# Designing a nanobody against CutA

The target is the bacterial divalent-cation tolerance protein CutA.

Target sequence: MSDHSSNGEIVCYITAPNEAEAVKIARALVEDRLAACANIVKNVRSIYTWDGAIEDEAEVLMIVKTQKSLFHKLSEKVKEVHSYDVPEVIALPIIDGSEEYLQWLRESTT

Starting nanobody: QVQLVESGGGLVQPGRSLRLSCAASGYDFSLYRMAWYRQAPGKQRELVASIGPDGSTNYADSVKGRFTISRDNGKNTVYLQMNSLKPEDTAVYYCNVGRGKYWGQGTQVTVSS

The predicted pose of the binder on its target:
């Protein structure tokens, strides 16, 4: 389906430094109806460059389901709550899903 | 609200030592990586050292072997022991919740004969 301003379910990936912060972000997003669901995956090993050095540390991955039309607001809320200066917030399209689940997703993010 | 307060800076002669402290409040300190940065006049802020919740450490090449970062989770405090100080270590030293937007006010370290 086209990426019009009125379309599209998405899954977002958000990383967090620990589970407690991930829960805080997840609750803020769900309470504001910016996300229908947030799954929290612990024990993610992150290897990246920061300030000229390669870092190797444990993080938490959040898998967040919402609508494309809400991404900007979701991203702003994540930046507000997140402790990182530049938090990872990226989106992928949900190309298909069970009708009942996608209906629930849309209803939970109105 | 998150607060980070640095202390322990001062004027010292080359070759001497200082110990910086950063007292943290307003968040669960034990869960977060903490870092020391420094900024000399006219230069960009640079990472000096960091320490993870598990005690793992990382150091800038310019300070390896001379500086030691440590933390006391019971006191919500991160420390920077600075030995064998050089004039090029002169800077404002800042405490930071790692990779984060929360910074202390800074403490001046001046190394001069």
């Amino acid at each position: 389906m086209s990426d019009h301003s009125s379309n599209g379910e998405i899954v977002c990936y958000i990383t967090a430094p620990n589970e407690a912060e991930a829960v805080k972000i997840a609750r803020a997003l769900v309470e504001d109806r910016l996300a229908a669901c947030a799954n929290i995956v612990k024990n993610v090993r992150s290897i990246y460059t920061w300030d000229g050095a390669i870092e190797d540390e444990a993080e938490v991955l959040m898998i967040v389901k919402t609508q494309k039309s809400l991404f900007h607001k979701l991203s702003e809320k994540v930046k507000e709550v997140h402790s990182y200066d530049v938090p990872e917030v990226i989106a992928l399209p949900i190309i298909d899903g069970s009708e009942e689940y996608l209906q629930w997703l849309r209803e939970s993010t109105t | 609200q998150v607060q980070l307060v640095e202390s322990g800076g001062g004027l010292v002669q080359p070759g001497r030592s200082l110990r910086l402290s950063c007292a943290a409040s307003g968040y669960d300190f034990s869960l977060y990586r903490m870092a020391w940065y420094r900024q000399a006049p006219g230069k960009q802020r640079e990472l000096v050292a960091s320490i993870g919740p598990d005690g793992s450490t990382n150091y800038a090449d310019s300070v390896k072997g001379r500086f030691t970062i440590s933390r006391d989770n019971g006191k919500n405090t991160v420390y920077l022991q600075m030995n064998s100080l050089k004039p090029e270590d002169t800077a404002v030293y800042y405490c930071n919740v790692g990779r984060g937007k929360y910074w202390g006010q800074g403490t001046q370290v001046t190394v001069s004969s």

All structures and binding outcomes described here are computed rather than measured.

## 1. What do p.Tyr32Phe and p.Arg99Phe do to the nanobody?

The pair is predicted to bind far worse than the starting design, which remains the parent (the best design so far). In the parent, CDR1 Tyr32 rests on target Pro17 and hydrogen-bonds to Glu21, while CDR3 Arg99 lies against target Tyr48, Trp50 and Tyr84 and forms salt bridges with Glu57 and Glu59. Phenylalanine offers neither hydroxyl nor charge, but the variant has no reliable pose, and either loss could be responsible.

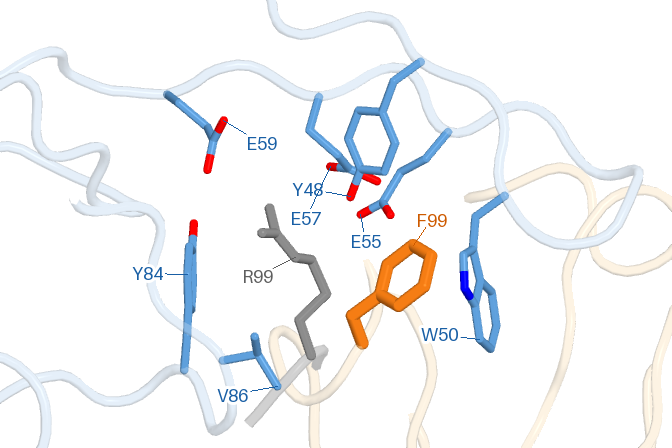
Close-up of p.Arg99Phe, with the old side chain gray, the new one orange, and target residues including Tyr48, Trp50, Glu59 and Tyr84 blue. The close-ups each come from a single predicted structure, whose polar contacts are dashed; the text goes by what most predictions agree on, which may be fewer bonds.

## 2. How do p.Asn58Trp and p.Gly98His fare?

Predicted affinity increases, and this variant becomes the parent. In CDR2, Trp58 trades asparagine's hydrogen bond to target Glu55 for packing against Ala53. In CDR3, glycine only grazes target Tyr84, whereas His98 also brushes Tyr48, Trp50 and Glu55. The larger side chains may cover more surface, though their contributions cannot be separated.

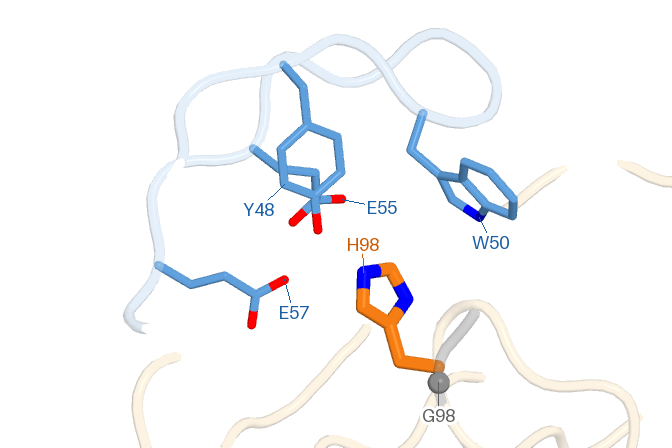
The p.Gly98His mutation beside target Tyr48, Trp50, Glu55 and Glu57.

## 3. What follows from p.Gly100Lys with p.Tyr102Arg?

These CDR3 mutations are expected to hurt greatly and are dropped. The parent's Gly100 skims the target loop from Ser83 to Asp85, and its Tyr102 leans on target Ser83. No dependable pose emerges with the replacements, perhaps because long, charged side chains fit poorly here.

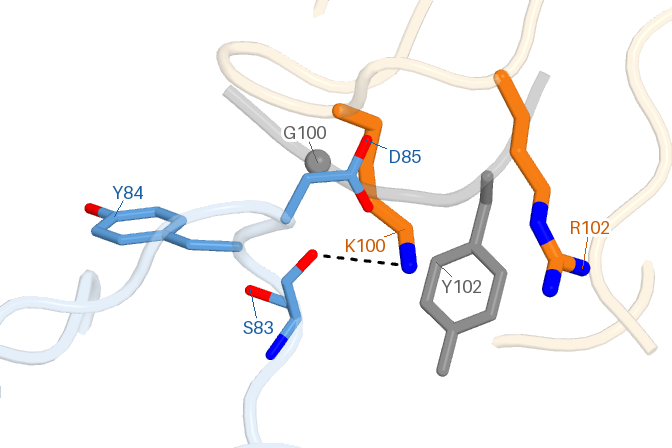
The p.Gly100Lys and p.Tyr102Arg mutations with target Ser83, Tyr84 and Asp85.

## 4. What does p.Gly100Asn do alone?

It underperforms the parent in silico, so glycine stays. Asn100 packs against target Ser83 and hydrogen-bonds to it, where glycine hardly makes contact. However, binder Tyr102 loses its packing on that serine, and binder Lys101 loses its bond to the target's Glu80 backbone. The new contacts seem to cost more than they bring.

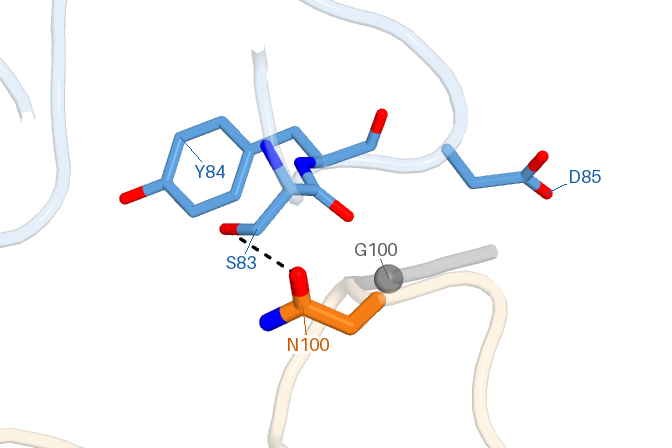
Target Ser83, Tyr84 and Asp85 around p.Gly100Asn.

## 5. How does p.Tyr32Gln compare with the parent?

The mutation is predicted to be severely damaging and is set aside. Glutamine can form hydrogen bonds, but lacks the ring that covers target Pro17 and presents a hydroxyl to Glu21. The variant cannot be placed with confidence, suggesting that polarity alone is insufficient here.

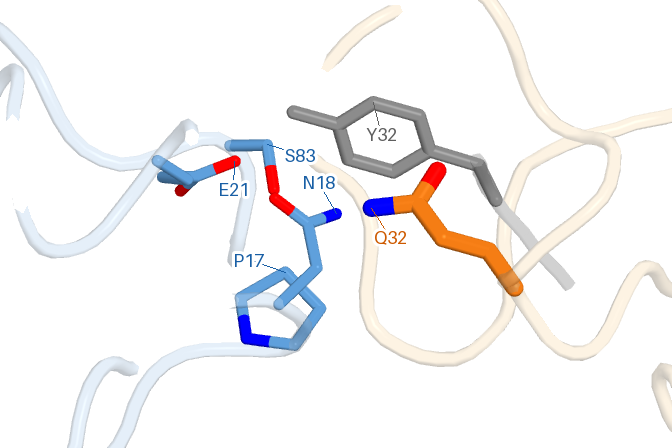
The p.Tyr32Gln mutation near target Pro17, Asn18, Glu21 and Ser83.

## 6. What happens with p.Arg99Gly and p.Tyr102Thr?

Predicted affinity decreases sharply, and the parent stands. Glycine removes the side chain that hydrogen-bonds to target Tyr48, lies among its aromatic neighbours and pairs with Glu59. Threonine replaces the ring resting on target Ser83. With no trustworthy pose, the damage cannot be divided between them.

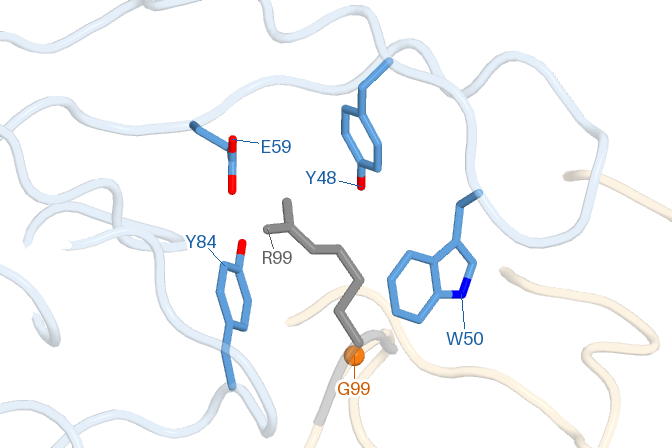
View of p.Arg99Gly among target Tyr48, Trp50, Glu59 and Tyr84.

## 7. What is the effect of p.Leu31Tyr plus p.Tyr32Gly?

This CDR1 variant is predicted to bind much worse and is discarded. In the parent, Leu31 bonds through its backbone to target Asn18, and Tyr32 engages target Pro17 and Glu21. No convincing pose remains, so a tyrosine one position earlier apparently cannot stand in for the original.

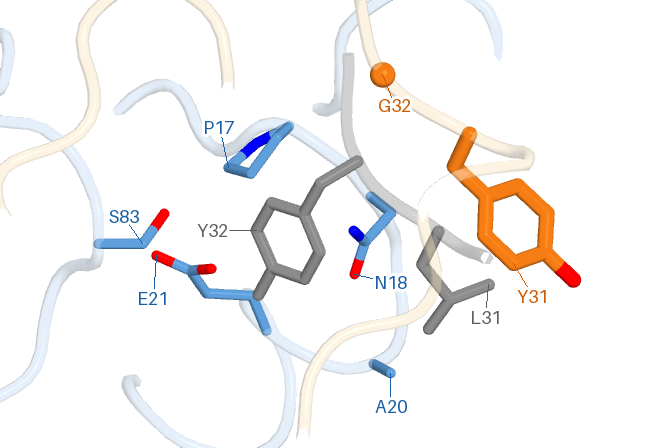
The p.Leu31Tyr and p.Tyr32Gly mutations facing target Pro17, Asn18, Ala20 and Glu21.

## 8. How does p.Arg99Leu perform?

It is expected to hurt badly, so arginine stays. Leucine could in principle pack against target Tyr48, Trp50 and Tyr84, but it cannot reproduce the hydrogen bond to Tyr48 or the salt bridge to Glu59. Its pose is uncertain, but hydrophobicity alone appears inadequate.

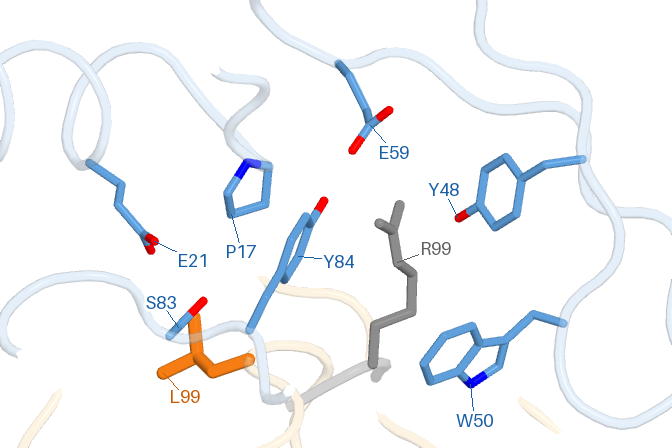
The p.Arg99Leu variant laid onto the parent's pose, with target Tyr48, Trp50, Glu59 and Tyr84.

## 9. What about p.Arg99Tyr with p.Lys101Asn?

The combination heavily underperforms in silico and is not kept. Tyrosine lacks the charge with which Arg99 meets target Glu59. Asparagine is shorter than Lys101, which reaches the target backbone at Lys79, Glu80 and His82 and lies against Asp85. No reliable pose shows which change matters, though trial 8 suggests that losing Arg99 could suffice.

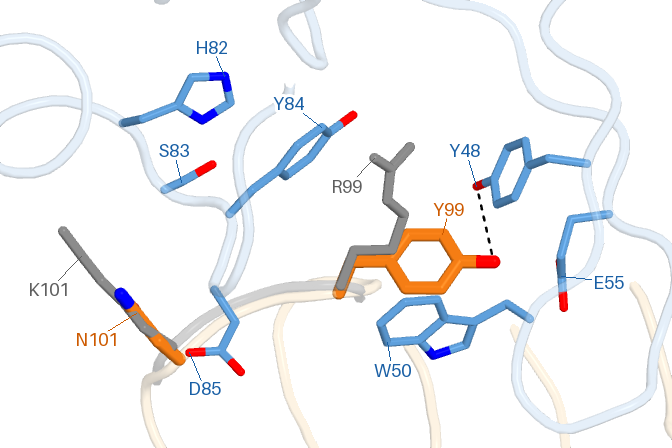
The p.Arg99Tyr and p.Lys101Asn mutations amid target Tyr48, Trp50, His82, Tyr84 and Asp85.

## 10. What does p.Arg33Lys change?

It is predicted to be advantageous and joins the parent. In CDR1, Arg33 only packs against target Glu57, whereas Lys33 forms salt bridges with Glu55 and Glu57. Binder His98 also gains a hydrogen bond to target Tyr48 and packing against Glu55. Since the charge is unchanged, lysine probably fits this acidic strand better.

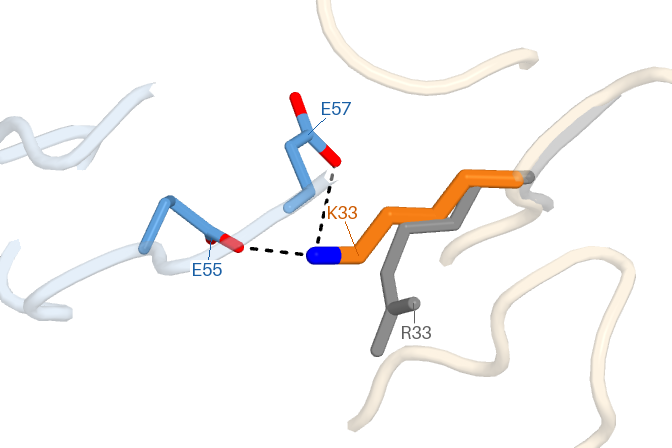
Target Glu55 and Glu57 beside p.Arg33Lys.

## 11. Where do p.Leu31Arg and p.Tyr32Glu lead?

Predicted affinity decreases steeply, and neither mutation is retained. The parent's Leu31 contacts target Asn18, and its Tyr32 spans target Pro17 and Glu21, but the variant finds no credible pose. Glutamate removes the ring and might repel target Glu21, while the arginine's role is unresolved.

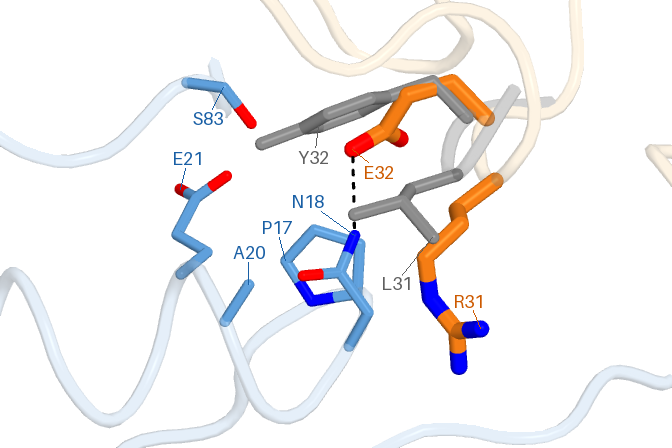
The p.Tyr32Glu and p.Leu31Arg mutations with target Pro17, Asn18, Ala20 and Glu21.

## 12. How do p.Gly100Ser and p.Lys101Arg fare together?

They are expected to help, and both are carried forward. Ser100, like glycine, only brushes target Ser83, Tyr84 and Asp85. Arg101 keeps lysine's bond to the target's His82 backbone and its packing on Asp85, but loses the backbone bonds to Lys79, Glu80 and Ser83. The contacts do not explain the gain.

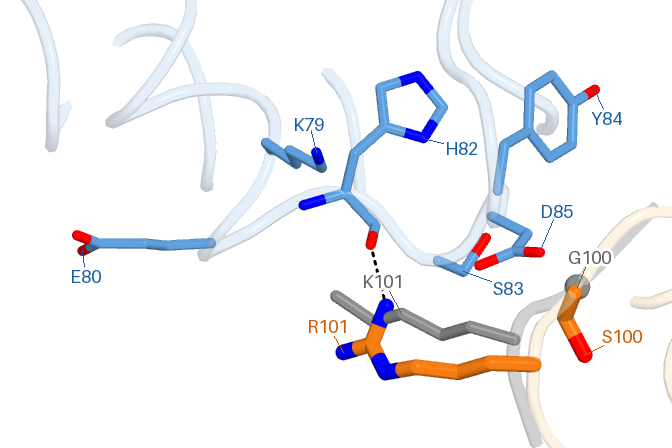
The p.Lys101Arg and p.Gly100Ser mutations near target Lys79, Glu80 and His82 through Asp85.

## 13. What results from p.Tyr32Leu with p.Trp58Asn?

The variant is predicted to bind far worse, leaving the parent in place. Leu32 gives up target Pro17 and Glu21 without finding a stable partner, and Asn58 scarcely reaches target Ala53, where tryptophan packs. Framework Tyr37 also loses a hydrogen bond to target Trp50. New contacts from binder Tyr27 to target Glu21 and binder Tyr102 to target Ser83 apparently fail to compensate.

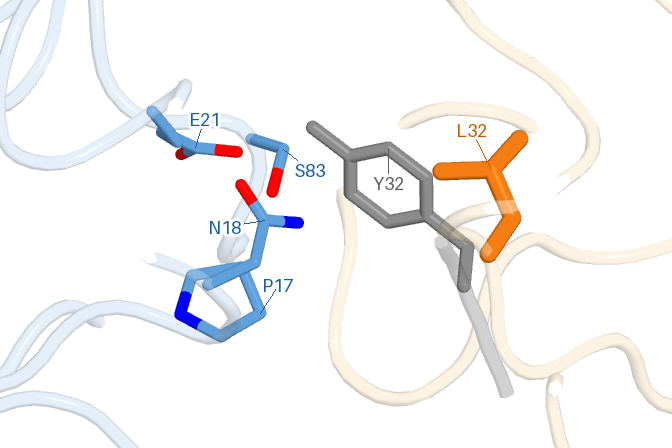
View of p.Tyr32Leu with target Pro17, Asn18, Glu21 and Ser83.

## 14. What does the charge reversal p.Arg99Glu do?

It is predicted to be highly damaging and is rejected. Glu99 preserves the packing against the target's aromatic residues, the hydrogen bond to Tyr48 and the backbone bond with Asp85. However, the salt bridge disappears, and a negative charge now sits near target Glu55 and Glu59. Binder His98 also switches its hydrogen bond from target Tyr48 to Glu55. With so much retained, charge is the likeliest cause.

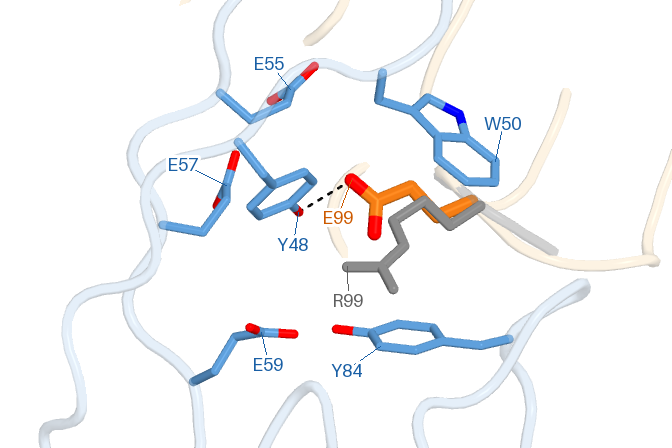
The p.Arg99Glu mutation among target Tyr48, Trp50, Glu55, Glu59 and Tyr84.

## 15. How does p.Tyr32Ile compare?

It underperforms by a wide margin in silico, so tyrosine stays. Ile32 holds no lasting contact with target Pro17 or Glu21, and binder Tyr37 again loses its bond to target Trp50. Binder His98 and Arg101 gain hydrogen bonds, but these seemingly cannot replace the ring and hydroxyl.

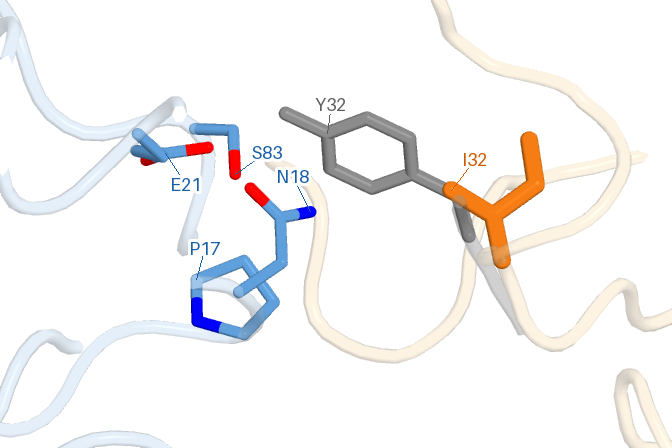
Target Pro17, Asn18, Glu21 and Ser83 around p.Tyr32Ile.

## 16. What happens with p.Arg101Asn?

The mutation is predicted to be tolerated, performing about as well as the parent, which is kept. Asn101 loses the hydrogen bond to the target's His82 backbone but still rests on Asp85, suggesting that this bond contributes little.

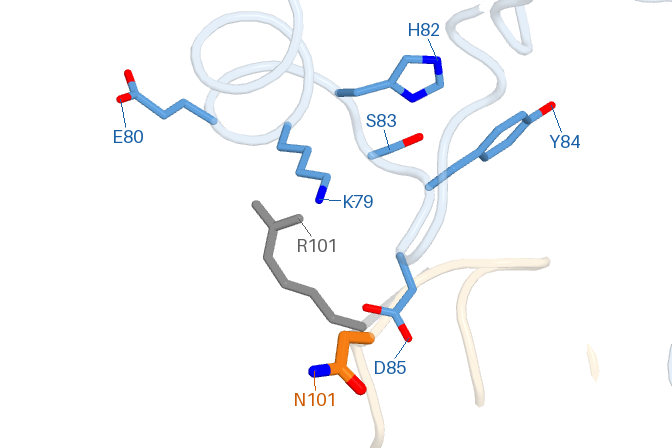
The p.Arg101Asn mutation beside target Lys79, Glu80 and His82 through Asp85.

## Which design comes out best?

The trial 12 design does, carrying p.Arg33Lys, p.Asn58Trp, p.Gly98His, p.Gly100Ser and p.Lys101Arg. It is predicted to bind far better than the starting nanobody, with moderate confidence in the modelled interface.

Final sequence: QVQLVESGGGLVQPGRSLRLSCAASGYDFSLYKMAWYRQAPGKQRELVASIGPDGSTWYADSVKGRFTISRDNGKNTVYLQMNSLKPEDTAVYYCNVHRSRYWGQGTQVTVSS

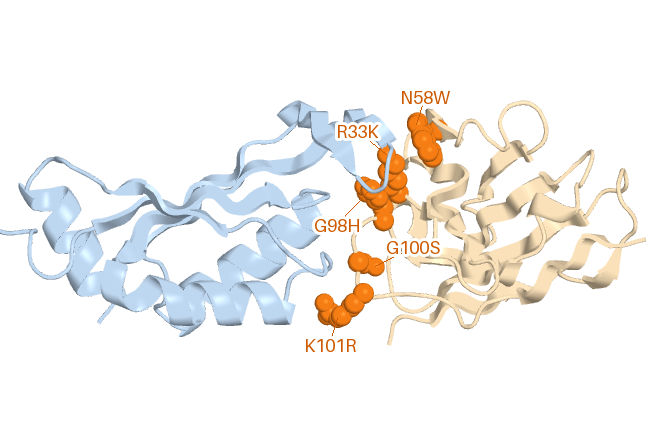
The final complex, with the target pale blue, the binder pale orange and side chains that differ from the start as orange spheres.

## What does CutA want from a binder?

Above all, the predictions favor tyrosine at binder position 32 and arginine at 99. Tyr32 supplies a ring for target Pro17 and a hydroxyl for Glu21. Arg99 lies against target Tyr48, Trp50 and Tyr84 while bringing positive charge to Glu59.

Around these, the predictions favor Lys33 opposite target Glu55 and Glu57. Binder Trp58 with His98, and Ser100 with Arg101, are supported only as pairs, and position 101 also accepts asparagine.

They argue against glutamine or aliphatic residues at 32, neutral or acidic residues at 99, and asparagine at 100, where new contacts come at the neighbours' expense.